Engineer: This site on the virion structural protein offers backbone groups that need hydrogen-bond partners, right beside leucines, valines and prolines that favor nonpolar company. How does a 77-residue minibinder satisfy both?

The target is: MANTFKVVTKAGVTSADDIYTVAGSTTTVVLGVMVGNTTTGQITATVTLSSDTSNRAGANNEANQDVELVTNAPIPVGGTLELLSGNKVVMETTDVLKLTASGAADIALSIMEIT

The starting design is: SRIDSASIVLSRDTAEIRFRLGGLDLSIRFPLSSLDDDNDDPDDAVLDQFRDVLRQASSDSEEEIEAALSAARIRRI

This is the structural model for those sequences.
């Protein structure tokens, strides 16, 4: 078992994009998500967690569904959206973190991969 | 998603709006120069921006949004 800290970055996202997909036999803890507006006007950002995992122990194990963690958040010029300040999201193999932005946006994920 | 909390941090030339939706802590930080300067009071300009964020990001009613903004703490640093 290995715990590896990484950053995932993508620049100039202008539409729906799969930013990070969890690899096989991997659990990923997302420690932070930051979205920067690099344009000269206000943009909007939607951050989506996509998962269909259904094989958990315990009761009430409906399959996961895609969720928007934040929807159409307006980011002013020079602004940065930060998610997960102090909260953690756990992702499993094949789960995807997605960004949809109305204009060119930069994104950074701080993650820990557990293999 | 419903708003659980709201607060604002102001510095000389930047603002940070902080809020919680659906159990997630969110913040947006931006330069004050990015705001519409039709408003002479920079505090009101930040509140207008925060209102717009909450309208777009939450499913809350206008009354709930105004209550959250009215309750928001403003820290100056």
């Amino acid at each position: 078992m290995a715990n590896t800290f990484k950053v995932v970055t993508k620049a100039g996202v202008t539409s729906a994009d799969d930013i990070y997909t969890v690899a096989g036999s991997t659990t990923t803890v997302v420690l932070g998500v930051m979205v920067g507006n690099t344009t000269t006007g206000q943009i909007t950002a939607t951050v989506t967690l996509s998962s269909d995992t259904s094989n958990r122990a315990g009761a009430n194990n409906e399959a996961n569904q895609d969720v928007e963690l934040v929807t159409n958040a307006p980011i002013p010029v020079g602004g940065t959206l930060e998610l997960l300040s102090g909260n953690k999201v756990v992702m499993e193999t094949t789960d995807v973190l997605k960004l949809t932005a109305s204009g060119a946006a930069d994104i950074a994920l701080s993650i820990m991969e557990i293999t | 998603s419903r708003i659980d909390s709201a607060s604002i941090v102001l510095s000389r030339d930047t603002a940070e709006i902080r809020f919680r939706l659906g159990g997630l802590d969110l913040s947006i930080r931006f330069p004050l120069s990015s705001l519409d300067d039709d408003n002479d009071d920079p505090d009101d300009a930040v509140l207008d921006q925060f209102r717009d964020v909450l309208r777009q990001a939450s499913s809350d009613s206008e009354e709930e949004i105004e209550a959250a903004l009215s309750a928001a703490r403003i820290r100056r640093i």

Analyst: Every structure and binding outcome here is computed, not measured. The binder's third strand pairs with the target's backbone at Thr80, Glu82 and Leu84, while its first helix lies against target Pro74 and Pro76. Each variant is made from the template, meaning the best design so far.

Engineer: Take serine 34 to alanine, in a binder loop. The serine rests against target Val77 and hydrogen-bonds to its backbone.

Analyst: The variant is a better predicted binder and becomes the template. Ala34 gives up the hydrogen bond but stays against Val77, and binder Gln49 gains a hydrogen bond to target Gln42. A methyl group may suit the valine better than a hydroxyl that must shed water.

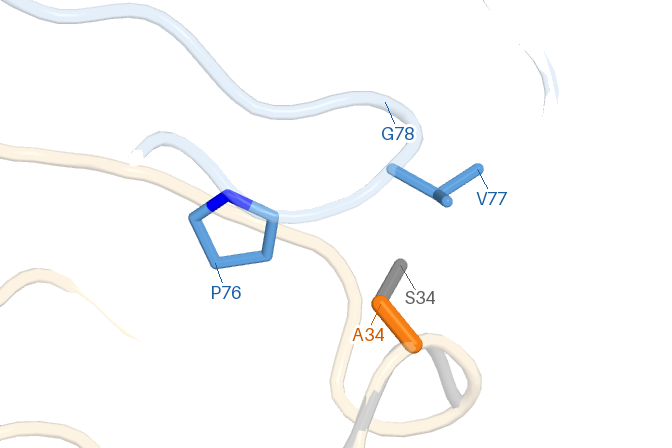
Serine 34 to alanine near target Pro76, Val77 and Gly78, with the old side chain gray, the new one orange and target residues blue. In every panel, a dashed line is a polar contact in that particular model; the discussion ignores those that don't recur across predictions.

Engineer: What about glycine 23 to leucine? This loop residue only grazes target Asn87.

Analyst: That is less likely to bind, by the model, and is dropped. Leu23's backbone hydrogen-bonds to Asn87, but binder Leu24 and Asp25 lose their contacts there, and others shift farther away. The loop may need glycine's flexibility.

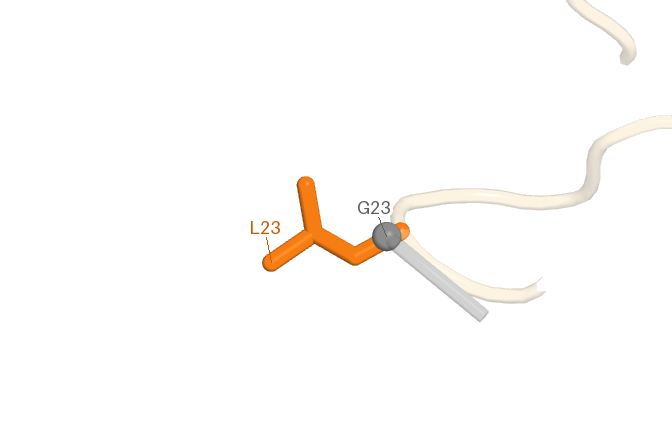
Glycine 23 to leucine, with no target residue close enough to draw.

Engineer: In the helix, Gln56 leans on target Pro74. What does glutamine 56 to asparagine do?

Analyst: Predicted binding is about the same, so the template stands. The shorter amide keeps Pro74 and also meets target Asn72, to no evident benefit.

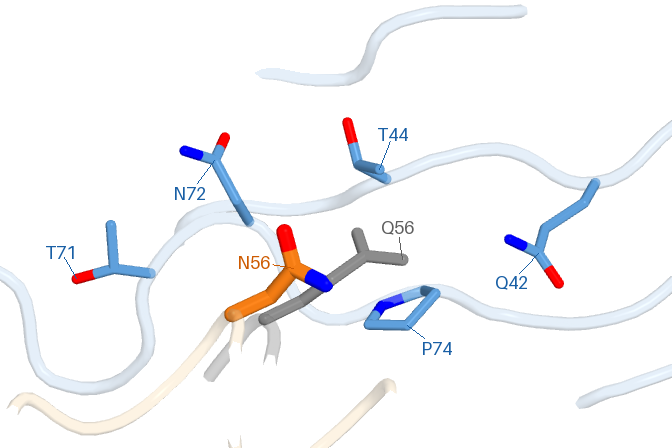
Glutamine 56 to asparagine near target Gln42, Asn72 and Pro74.

Engineer: Binder Val53 touches that proline too. And valine 53 to isoleucine?

Analyst: It is about as likely to bind, by the model, and valine stays. Ile53 still meets Pro74. Binder Gln56 gains a hydrogen bond to target Gln42 while binder Gln49 leaves target Pro76, changes that may cancel.

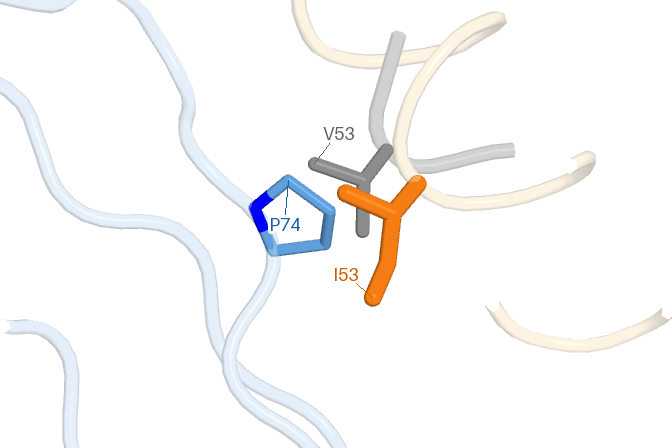
Valine 53 to isoleucine beside target Pro74.

Engineer: Consider leucine 26 to isoleucine together with aspartate 52 to glutamate. The strand's Leu26 contacts target Val70 and Leu83, and the helix's Asp52 just brushes target Pro74.

Analyst: The pair gives a better predicted binder, and both edits are kept. The contacts are essentially unchanged and don't explain it. Isoleucine generally favors strands, and glutamate suits helices better than aspartate, so the fold may be steadier, but neither edit can be credited alone.

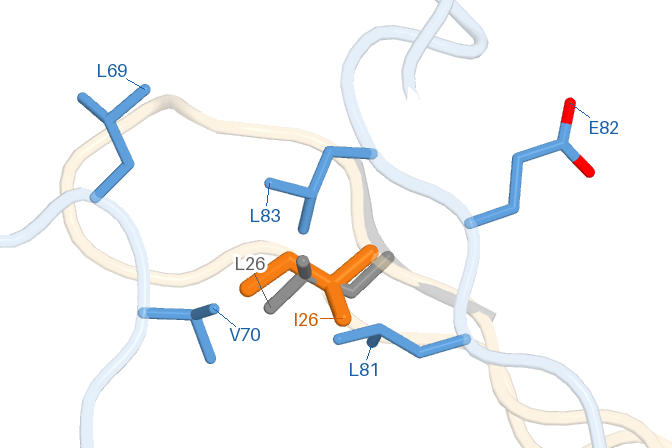
Leucine 26 to isoleucine near target Val70, Leu81 and Leu83.

Engineer: How does alanine 57 to methionine fare? From the helix, the alanine scarcely reaches the target stretch from Val70 to Ala73.

Analyst: By the model, this variant is more likely to bind, and it becomes the template. Met57 lies against target Val70, Ala73 and Pro74. Covering that nonpolar patch plausibly outweighs two losses: binder Asp25's backbone pairing with target Leu84, and binder Gln49's contact with target Pro76.

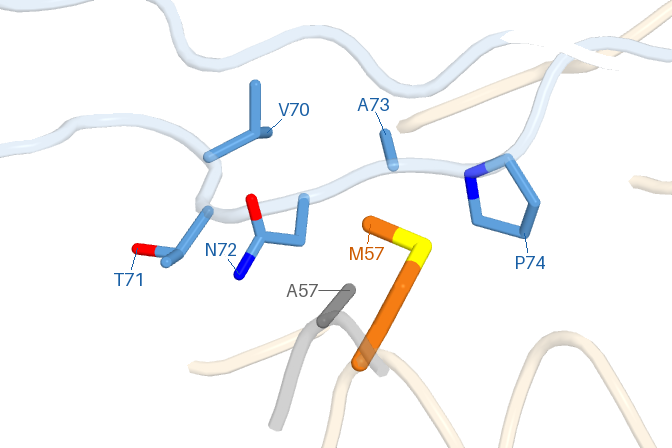
Alanine 57 to methionine along target Val70 through Pro74.

Engineer: In the strand, Phe30 sits against target Pro76. What follows from phenylalanine 30 to alanine?

Analyst: A far poorer predicted binder, so phenylalanine stays. Ala30 still touches Pro76, but a methyl group presumably cannot replace the broad face that an aromatic ring offers a proline.

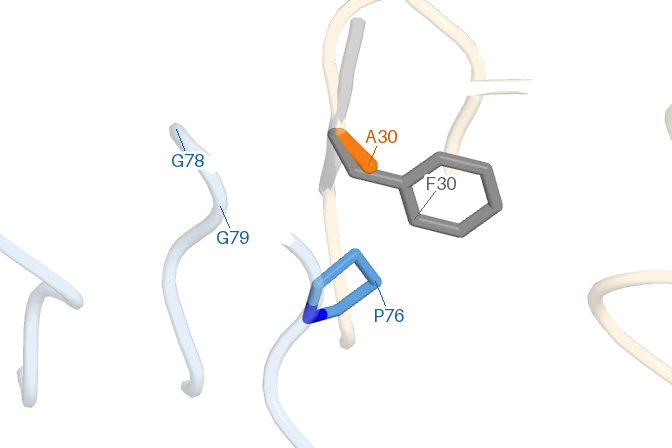
Phenylalanine 30 to alanine near target Pro76, Gly78 and Gly79.

Engineer: Also in the strand, take leucine 24 to aspartate with arginine 29 to isoleucine. Leu24 contacts target Leu69 and Asn87, and Arg29 pairs backbones with target Thr80.

Analyst: The variant is less likely to bind, by the model, and neither edit is kept. Ile29 preserves the pairing, whereas Asp24 only skims Leu69. Putting a charge in place of a nonpolar contact is a plausible cause, though losing the arginine may also matter.

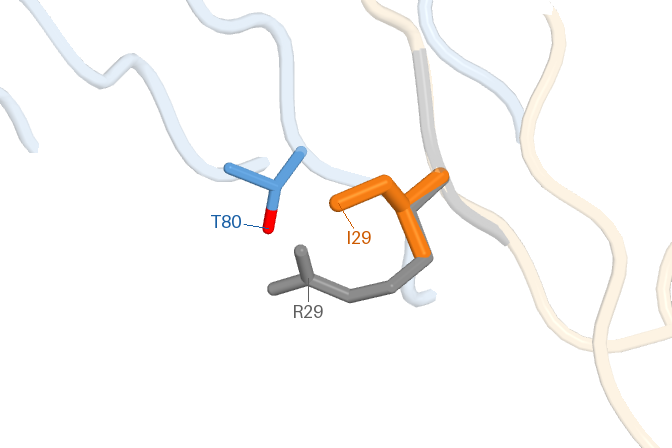
Arginine 29 to isoleucine opposite target Thr80.

Engineer: And proline 31 to glutamine? That strand residue nestles against target Gly78.

Analyst: This is a much poorer predicted binder and is discarded. Gln31 hardly meets Gly78, and binder Met57 loses target Val70, although binder Ile28 gains target Pro76. Proline's compact, rigid ring probably both fits against the glycine and shapes the binder's backbone.

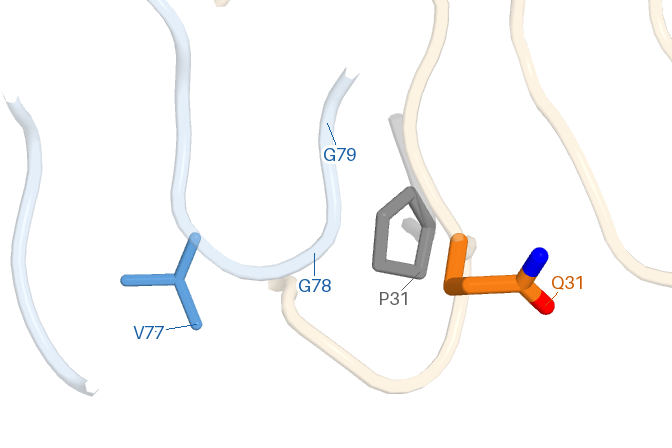
Proline 31 to glutamine near target Val77, Gly78 and Gly79.

Engineer: The strand's Ser27 pairs backbones with target Glu82. What happens with serine 27 to arginine?

Analyst: Predicted binding hardly moves, and serine remains. Arg27 keeps the pairing and lies against Glu82, but the opposite charges form no salt bridge, perhaps explaining the lack of gain.

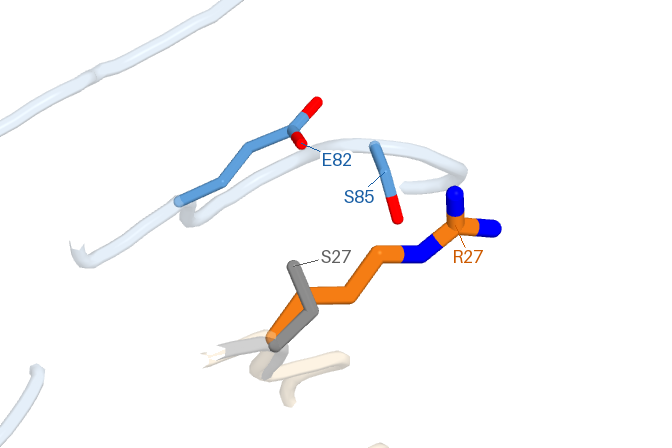
Serine 27 to arginine near target Glu82 and Ser85.

Engineer: What of methionine 57 to serine, where the helix covers target Val70, Ala73 and Pro74?

Analyst: It is a comparable predicted binder, and the template keeps methionine. Ser57 hydrogen-bonds to the backbone of target Thr71. Binder Glu52 gains target Pro74 and a hydrogen bond to target Gln42, and binder Gln49 regains target Pro76. These contacts may make up for the lost packing, so bulk seems to be only one way to improve on alanine.

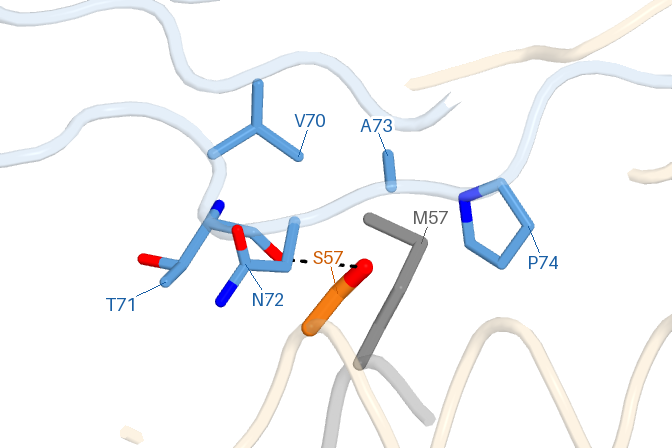
Methionine 57 to serine along target Val70 through Pro74.

Engineer: On this template, the helix's Gln56 still touches target Pro74. How does glutamine 56 to asparagine fare here?

Analyst: It is more likely to bind, by the model, and is carried forward. Asn56 keeps Pro74, binder Gln49 returns to target Pro76, and binder Glu52 hydrogen-bonds to target Gln42. The same edit is neutral without Ile26, Glu52 and Met57, so its value apparently depends on the surrounding residues.

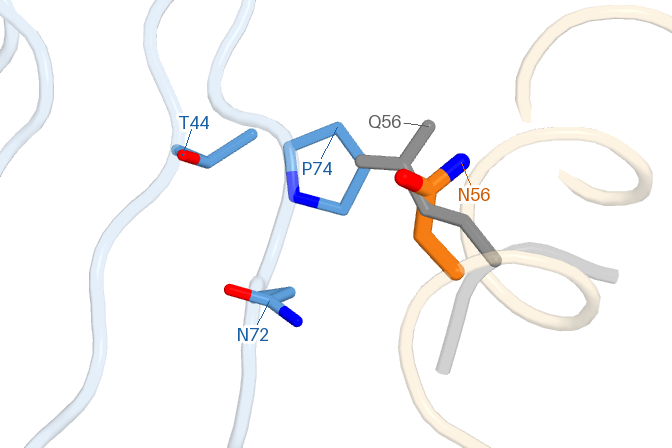
Glutamine 56 to asparagine near target Thr44, Asn72 and Pro74.

Engineer: And isoleucine 77 to glutamine, at the binder's tail, which has no lasting contact with the target?

Analyst: Predicted binding is much the same, and the edit is left out. Gln77 makes no steady contact either, which is probably why.

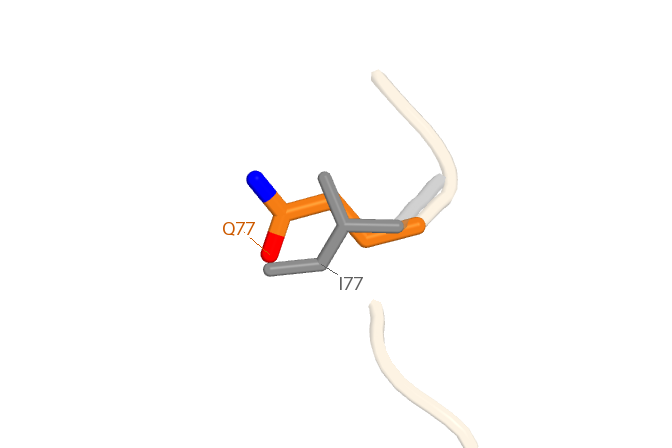
Isoleucine 77 to glutamine, with no target residue close enough to draw.

Engineer: What about serine 27 to asparagine, where the strand pairs with target Glu82?

Analyst: By the model it is about equally likely to bind, so serine stays. Asn27 retains the backbone bond. With serine, arginine and asparagine all alike, this position seems to work mainly through its backbone.

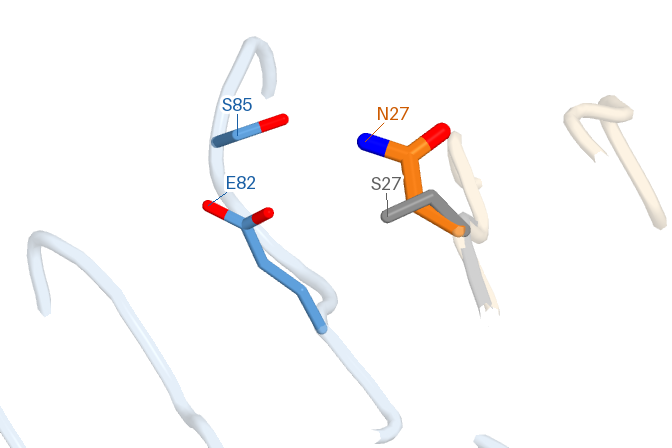
Serine 27 to asparagine near target Glu82 and Ser85.

Engineer: Take valine 53 to histidine, where the helix rests on target Pro74.

Analyst: The result is a poorer predicted binder and is set aside. His53 keeps Pro74 and hydrogen-bonds to its backbone, and binder Ala34 and Glu52 also gain contacts, so the contacts don't explain the decline. Burying a polar ring where valine or isoleucine fits may cost more than the bond repays.

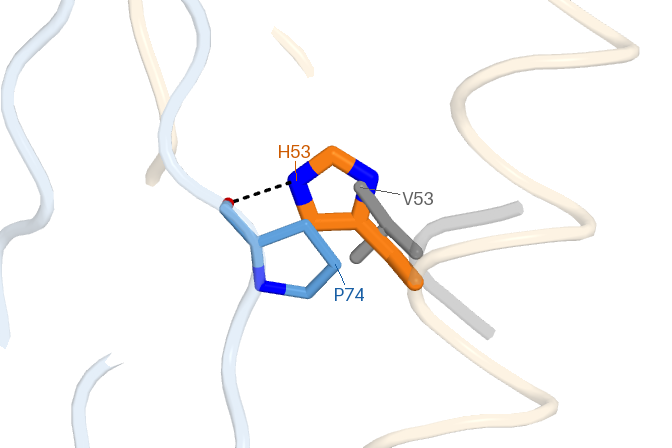
Valine 53 to histidine beside target Pro74.

Engineer: And phenylalanine 30 to tyrosine, at the strand position facing target Pro76?

Analyst: That is far less likely to bind, by the model, and is not kept. Tyr30 still meets Pro76, and binder Arg29 gains a salt bridge to target Glu82. However, binder Ala34, Gln49 and Met57 lose target Val77, Gln42 and Val70, respectively. The added hydroxyl may not fit, nudging the interface out of place.

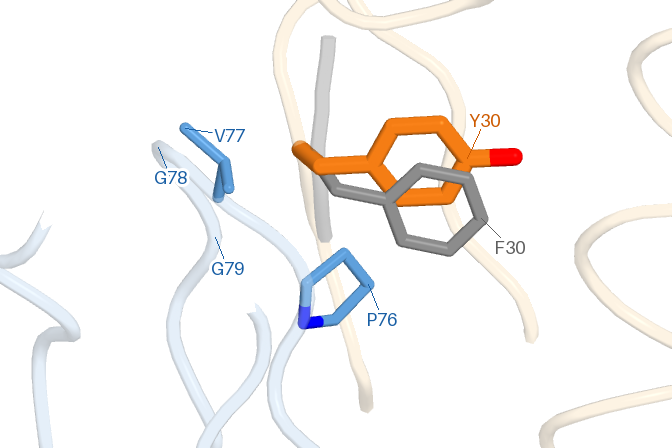
Phenylalanine 30 to tyrosine along target Pro76 through Gly79.

Engineer: Which design comes out best overall?

Analyst: The one combining serine 34 to alanine, leucine 26 to isoleucine, aspartate 52 to glutamate, alanine 57 to methionine and glutamine 56 to asparagine. It is a far better predicted binder than the start, with a confidently modelled interface.

Its sequence is: SRIDSASIVLSRDTAEIRFRLGGLDISIRFPLSALDDDNDDPDDAVLDQFREVLRNMSSDSEEEIEAALSAARIRRI

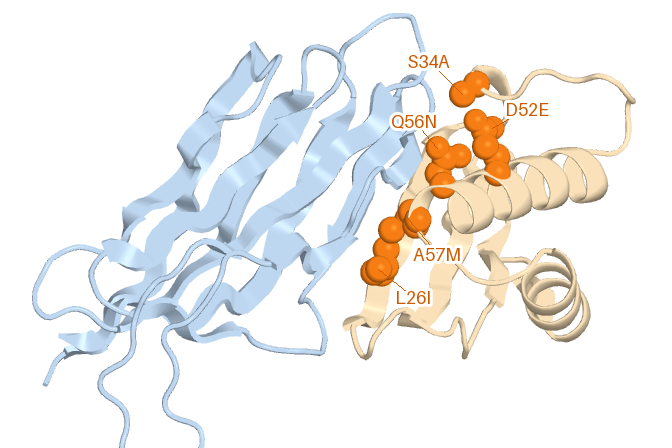
The final complex, with the target pale blue, the binder pale orange and side chains that differ from the start as orange spheres.

Engineer: So what does this target want from a binder?

Analyst: The predictions favor a strand whose backbone at positions 27 and 29 pairs with target Glu82 and Thr80, with nonpolar side chains at 24, 26 and 28 covering target Leu69, Val70 and Leu81. The most sensitive binder residues tested are Phe30, against target Pro76, and Pro31, against target Gly78. In the loops, the model prefers glycine at 23 and alanine at 34.

On the helix, it favors valine or isoleucine at 53 and asparagine at 56 against target Pro74, alongside methionine at 57, though serine does as well where tested. Polar side chains at 49 and 52 reach target Gln42. The predictions argue against shrinking or hydroxylating the ring at 30, glutamine at 31, histidine at 53, leucine at 23 and, less certainly, a charge at 24. Throughout, they appear to reward close fit more reliably than an added hydrogen bond or salt bridge.